Engineer: The binder covers a stretch of beta sheet, with neighboring helices and loops, on an archaeal ACT domain-containing protein.

The target sequence is: MQEIQVLVKDKPGELARVTEILGDHGINIRGISSDTRKRGDSFLRIVVNKEDQEKATSLLSISGGYKVKTNTLLFLSLINRPGELAKVAKLLAKQGINVESIYLRGSKKGLSGRPETEVVMNVSDLSGAQKLLKSFVVKK

The starting minibinder, 66 residues long, is: MTLEEALAKAREENPFFEDALAILRSYGPFKAYVDPETGLLILEGDKGVITFLESDDSFFSRYRRQ

How do they meet?

Analyst: The binder's third strand pairs with the target strand around Ile102 and Leu104, while its second helix rests against the target helix carrying Leu85. All complexes here are modeled, so every binding outcome is a prediction rather than a measurement. Each trial makes swaps in the parent, the best binder so far.

Engineer: Binder Ile23, in the second helix, rests on target Leu85, Ala89 and Ile102. Does Ile23Ala make the binder stickier?

Analyst: No, it is predicted to be far less sticky. No reliable binding arrangement emerges. Alanine probably leaves a hollow where isoleucine fills a hydrophobic patch.

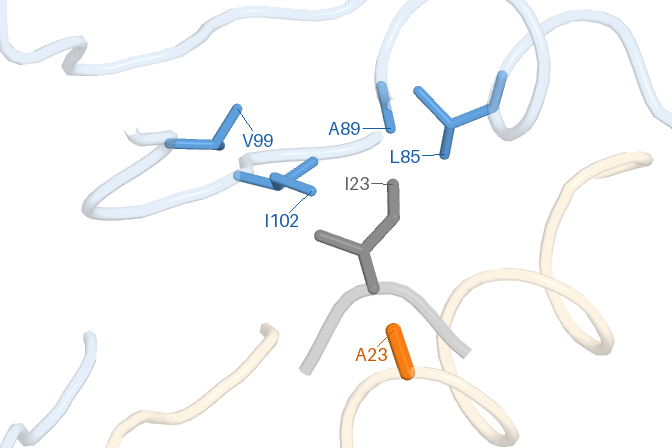
Ile23Ala, with the old side chain gray, the new one orange, and target Leu85, Ala89, Val99 and Ile102 blue. Throughout, dashed lines are the polar contacts of just the one model drawn; a bond that most other predictions lack is treated as absent in the text.

Engineer: Binder Asp35, in the first strand, grazes target Leu15. In a binder loop, Glu54 grazes target Gly106, and Ser55 has no steady partner. True or false: Asp35Phe, Glu54Tyr and Ser55Asn together favor binding.

Analyst: False; predicted binding is about the same, so the parent stays. Phenylalanine settles against target Leu15, but other contacts go, including binder Phe16's with target Leu104. Gains and losses may cancel.

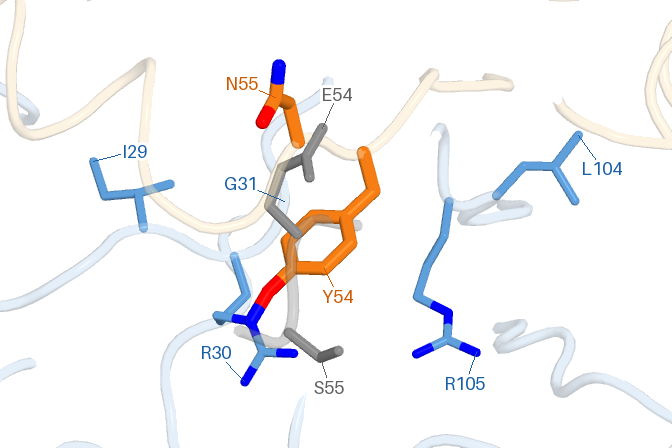
Glu54Tyr and Ser55Asn near target Arg30, Leu104 and Arg105, with the parent overlaid on the variant's pose.

Engineer: Binder Ala20, in the second helix, lightly touches target Leu85, Ile102 and Leu104. Should Ala20Glu go into affinity maturation?

Analyst: No; it seems to undermine predicted binding severely. The variant has no dependable placement, likely because a larger, charged side chain is forced into a tight, greasy space.

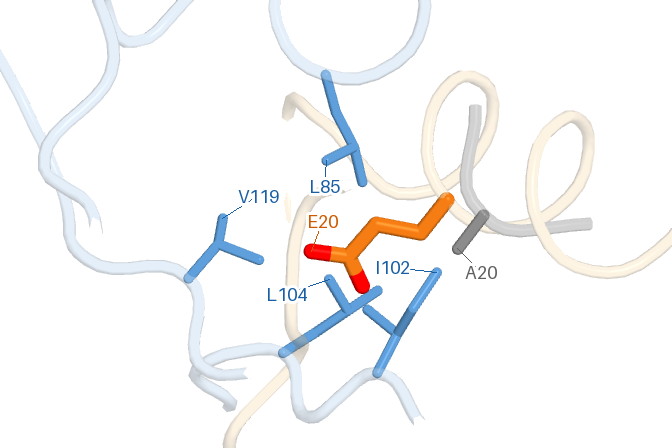
Ala20Glu, overlaid on the parent's pose, with target Leu85, Ile102, Leu104 and Val119.

Engineer: Binder loop residue Pro15 lies against target Leu111. How does Pro15Lys fare?

Analyst: About equally in the predictions, so it is not kept. Lysine meets target Asn80 and Pro82 instead, apparently an even trade.

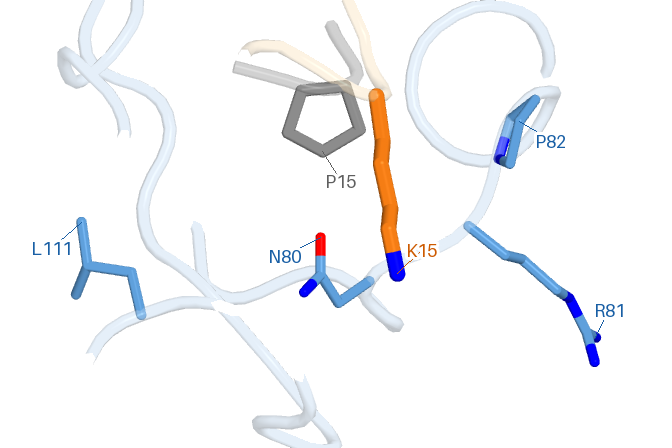
Pro15Lys with target Asn80, Arg81, Pro82 and Leu111.

Engineer: Arg64, in the binder's tail, has no lasting target contact. Does Arg64Leu make it stickier?

Analyst: No, about equally sticky, as modeled. Leucine reaches target Phe75 and Val138, but binder Phe16 leaves target Leu104 and binder Glu44 loses its hydrogen bond to target Thr36, perhaps offsetting that.

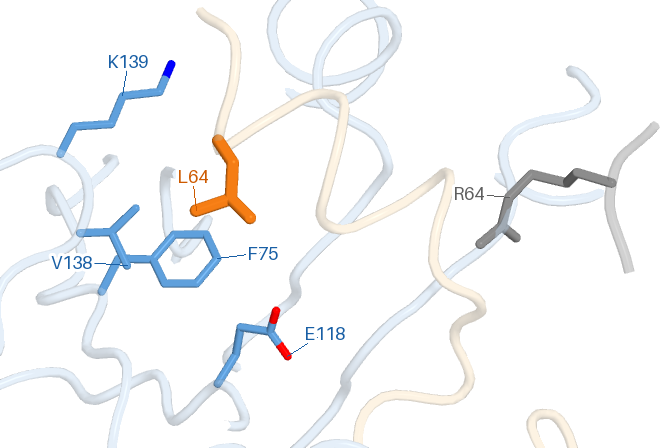
Arg64Leu near target Phe75 and Val138, with the parent overlaid on the variant's pose.

Engineer: Binder loop residue Gly45 shares a backbone hydrogen bond with target Thr36. True or false: Gly45Lys favors binding.

Analyst: False; it is predicted to disfavor binding. The binder's position becomes uncertain. Glycine allows backbone angles that other residues resist, and this turn may need them.

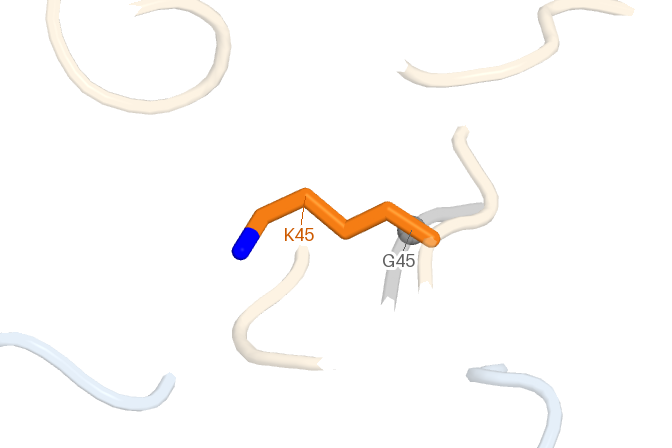
Gly45Lys, with no target residue near enough to be drawn.

Engineer: Binder Ala20 brushes target Leu85, Ile102 and Leu104. Third-strand Leu53 contacts target Gly31 and Tyr103 and pairs its backbone with target Leu104 and Gly106. Binder loop residue Asp56 skims target Arg30 and Arg105. Should Ala20Glu, Leu53Trp and Asp56Tyr go forward together?

Analyst: No; predicted binding falls sharply, and no convincing complex forms. Ala20Glu does similar damage alone and could explain this, so the other swaps cannot be judged.

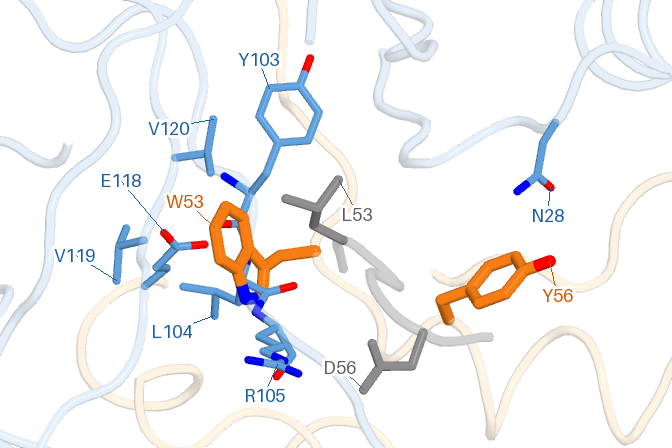
Leu53Trp and Asp56Tyr, overlaid on the parent's pose, near target Tyr103, Leu104 and Arg105.

Engineer: Back at binder Pro15, which leans on target Leu111, how does Pro15Val fare?

Analyst: It is predicted to fare better and becomes the parent. Valine nestles against target Asn80, Arg81 and Pro82. Binder Glu12 gains a salt bridge to target Lys109, and binder Glu13 a backbone hydrogen bond to target Ser107. Lysine reaches the same loop without benefit, so valine's compact, branched shape probably matters more than simply removing proline.

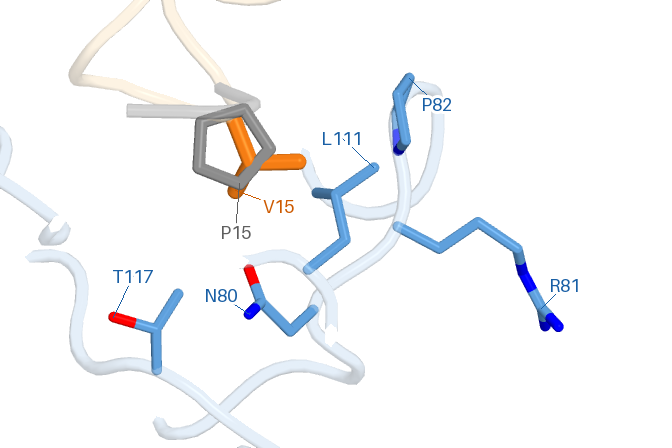
Pro15Val with target Asn80, Arg81, Pro82 and Leu111.

Engineer: Leu43, in the binder's second strand, has no steady target partner. Does Leu43Arg make it stickier?

Analyst: No, less sticky by prediction, with no reliable docking. Direct contacts do not explain this; leucine may support the binder's own fold.

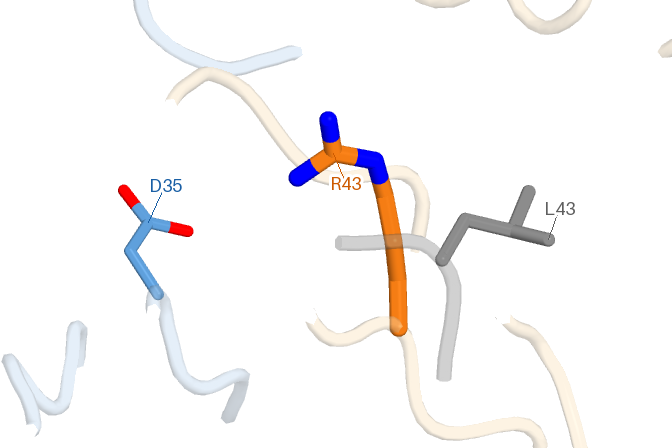
Leu43Arg with target Asp35.

Engineer: Binder Val49, in the third strand, touches target Ser33 and Ser101 and makes backbone hydrogen bonds with target Glu100 and Ile102. True or false: Val49Thr favors binding.

Analyst: True, and the predicted gain is large, making this the parent. Threonine keeps the backbone bonds but not the serine contacts. Binder Ile23 picks up target Ala86, while the salt bridge to target Lys109 goes. A hydroxyl on a valine-like shape plausibly suits these polar surroundings, though the contacts do not explain so large a gain.

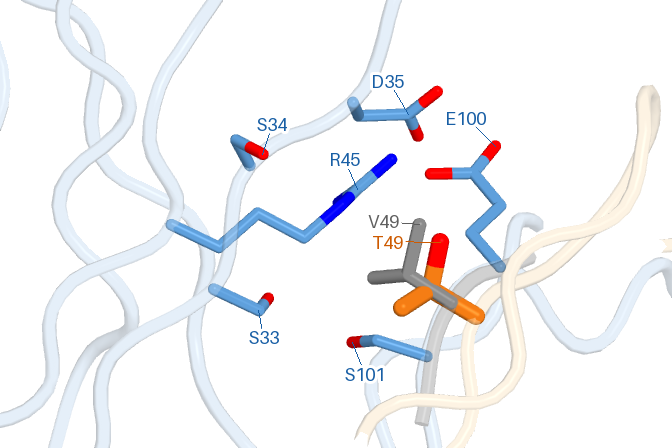
Val49Thr with target Ser33, Asp35, Glu100 and Ser101.

Engineer: Binder Glu13, in the first helix, makes backbone hydrogen bonds with target Ser107 and Lys108. Binder Asp35 grazes target Leu15, and binder loop residue Gly48 skims target Val99 and Glu100. Should Glu13Tyr, Asp35Leu and Gly48Leu go into maturation?

Analyst: Yes; together they seem to boost modeled binding, and all join the parent. Tyrosine lies against target Lys109, binder Leu35 against target Leu15, and binder Leu48 along target Val99 through Ile102. Binder Thr49 also gains a hydrogen bond to target Asp35. Burying more nonpolar surface probably helps, but no single swap can take the credit.

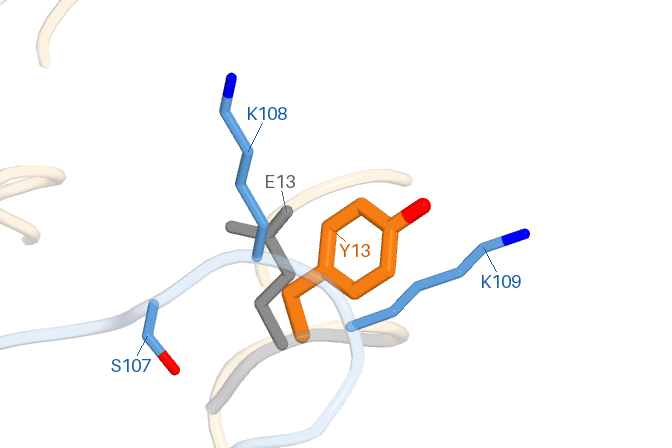
Glu13Tyr with target Ser107, Lys108 and Lys109.

Engineer: Binder Thr51, in the third strand, hydrogen-bonds to target Ser33, touches target Tyr103, and pairs its backbone with target Ile102 and Leu104. How does Thr51Leu fare?

Analyst: Worse, by prediction. Leucine keeps the packing and backbone pairing but cannot bond to the serine. The binder shifts, and its Phe16 and Ile23 lose some contacts, suggesting that the small, polar threonine helps seat the interface.

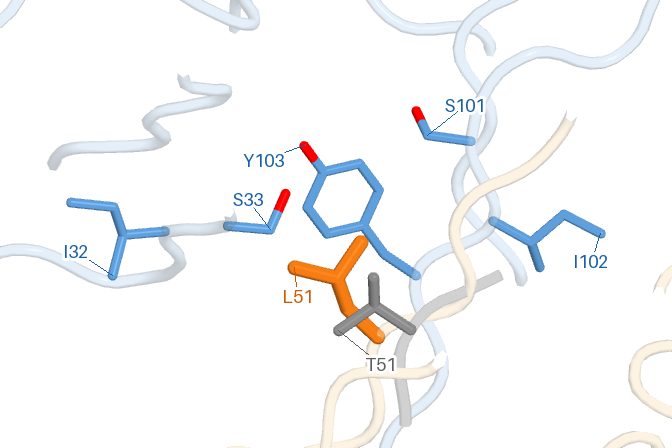
Thr51Leu with target Ser33, Ile102 and Tyr103.

Engineer: Binder Ile42, in the second strand, rests on target Ser33. Does Ile42Glu make it stickier?

Analyst: No, it is computed to be less sticky. Glutamate hydrogen-bonds to target Ser33 and the backbone of target Ser34, but binder Thr49 loses its hold on target Asp35. The new bonds may not repay the cost of burying a charge near that aspartate.

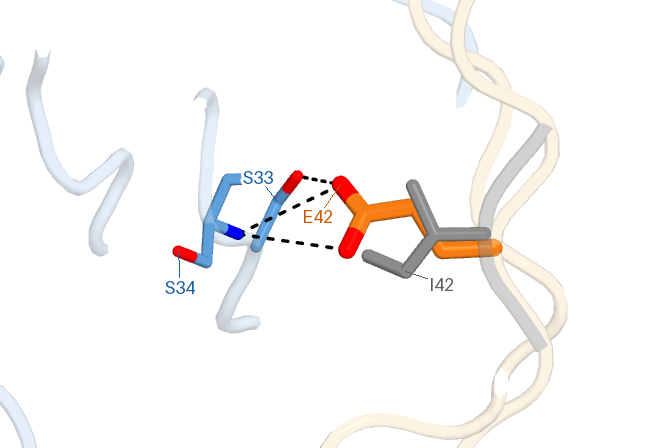
Ile42Glu with target Ser33 and Ser34.

Engineer: Binder loop residue Phe59 has no persistent target contact. True or false: Phe59Tyr favors binding.

Analyst: False; expected binding is essentially unaffected, and the parent stays. Tyrosine finds no steady partner either, so its hydroxyl presumably adds nothing.

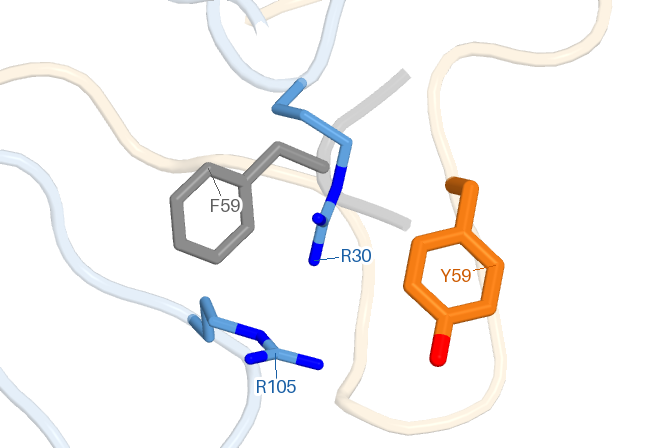
Phe59Tyr near target Arg30 and Arg105, with the parent overlaid on the variant's pose.

Engineer: Its loop neighbor Phe60 lies on target Ile29, Arg30 and Ile32. Should Phe60Tyr go into maturation?

Analyst: Optional; predicted binding seems unaffected, and it is not carried forward. Tyrosine only brushes target Ile29, which suggests the lost packing contributes little.

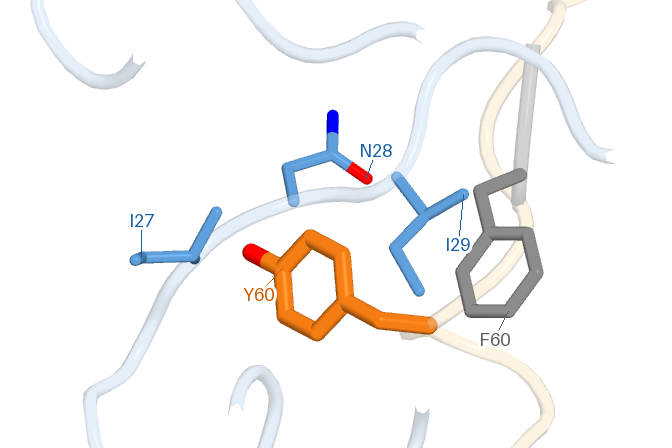
Phe60Tyr near target Ile27, Asn28 and Ile29, with the parent overlaid on the variant's pose.

Engineer: Binder loop residue Glu54 just reaches target Gly106. How does Glu54Met fare?

Analyst: About equally, as modeled, so glutamate stays. Methionine makes no lasting contact, probably because this side chain lies at the interface's margin.

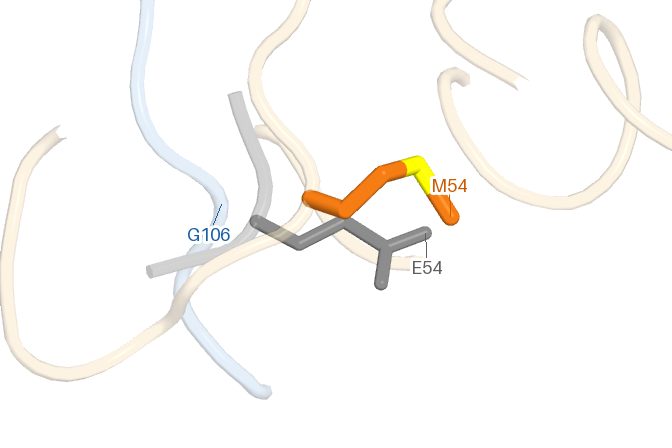
Glu54Met with target Gly106.

Engineer: Binder Tyr33, in the first strand, hydrogen-bonds to the backbone of target Ser34. Does Tyr33Ile make it stickier?

Analyst: No, about equally sticky in the predictions, and the parent stands. Isoleucine loses touch with the target, while binder Tyr27 regains a hydrogen bond to the backbone of target Val99. The lost bond appears dispensable or compensated.

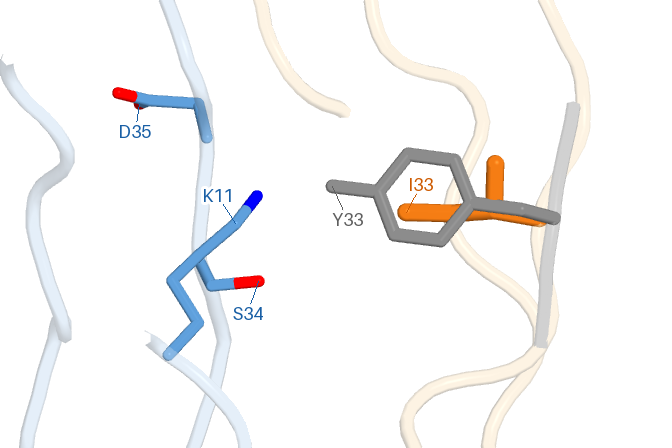
Tyr33Ile with target Lys11, Ser34 and Asp35.

Engineer: Which design is best overall?

Analyst: The one carrying Glu13Tyr, Pro15Val, Asp35Leu, Gly48Leu and Val49Thr. It is predicted to bind far better than the starting design, with a confidently modeled interface.

Its sequence is: MTLEEALAKAREYNVFFEDALAILRSYGPFKAYVLPETGLLILEGDKLTITFLESDDSFFSRYRRQ

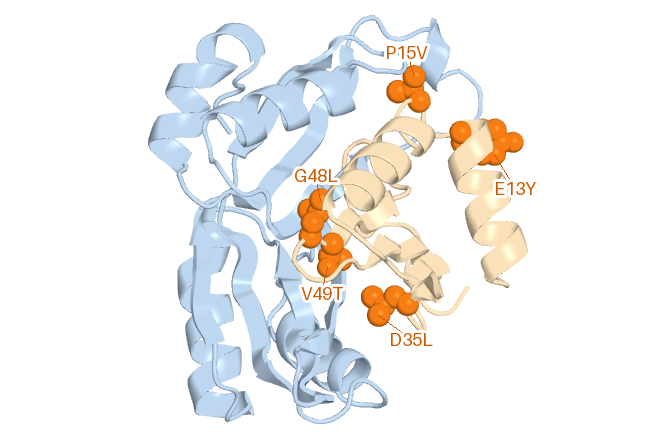
The whole final complex, with the target pale blue, the binder pale orange, and side chains that differ from the start as orange spheres.

Engineer: What does this target want from a binder?

Analyst: The predictions favor a strand whose backbone, at binder positions 49, 51 and 53, pairs with target Glu100, Ile102, Leu104 and Gly106. Threonine suits positions 49 and 51, where it can hydrogen-bond to target Asp35 and Ser33.

Around target Leu85 and Leu104, they favor a close hydrophobic fit, with binder Phe16 and Ile23 supplying bulk and Ala20 staying small. Binder Asp19 caps the adjacent target helix through hydrogen bonds to its backbone, although neither it nor Phe16 is tested by a swap. Valine suits binder position 15, and binder Tyr13, Leu35 and Leu48 are favored as a group.

In the binder, the predictions argue against glutamate at 20 or 42, shrinking Ile23, leucine at 51, and long, positive side chains in place of Leu43 or Gly45. The swaps at 33, 54, 59, 60 and 64 change little. Added contacts appear to help only when the paired strand and the hydrophobic patch stay well seated.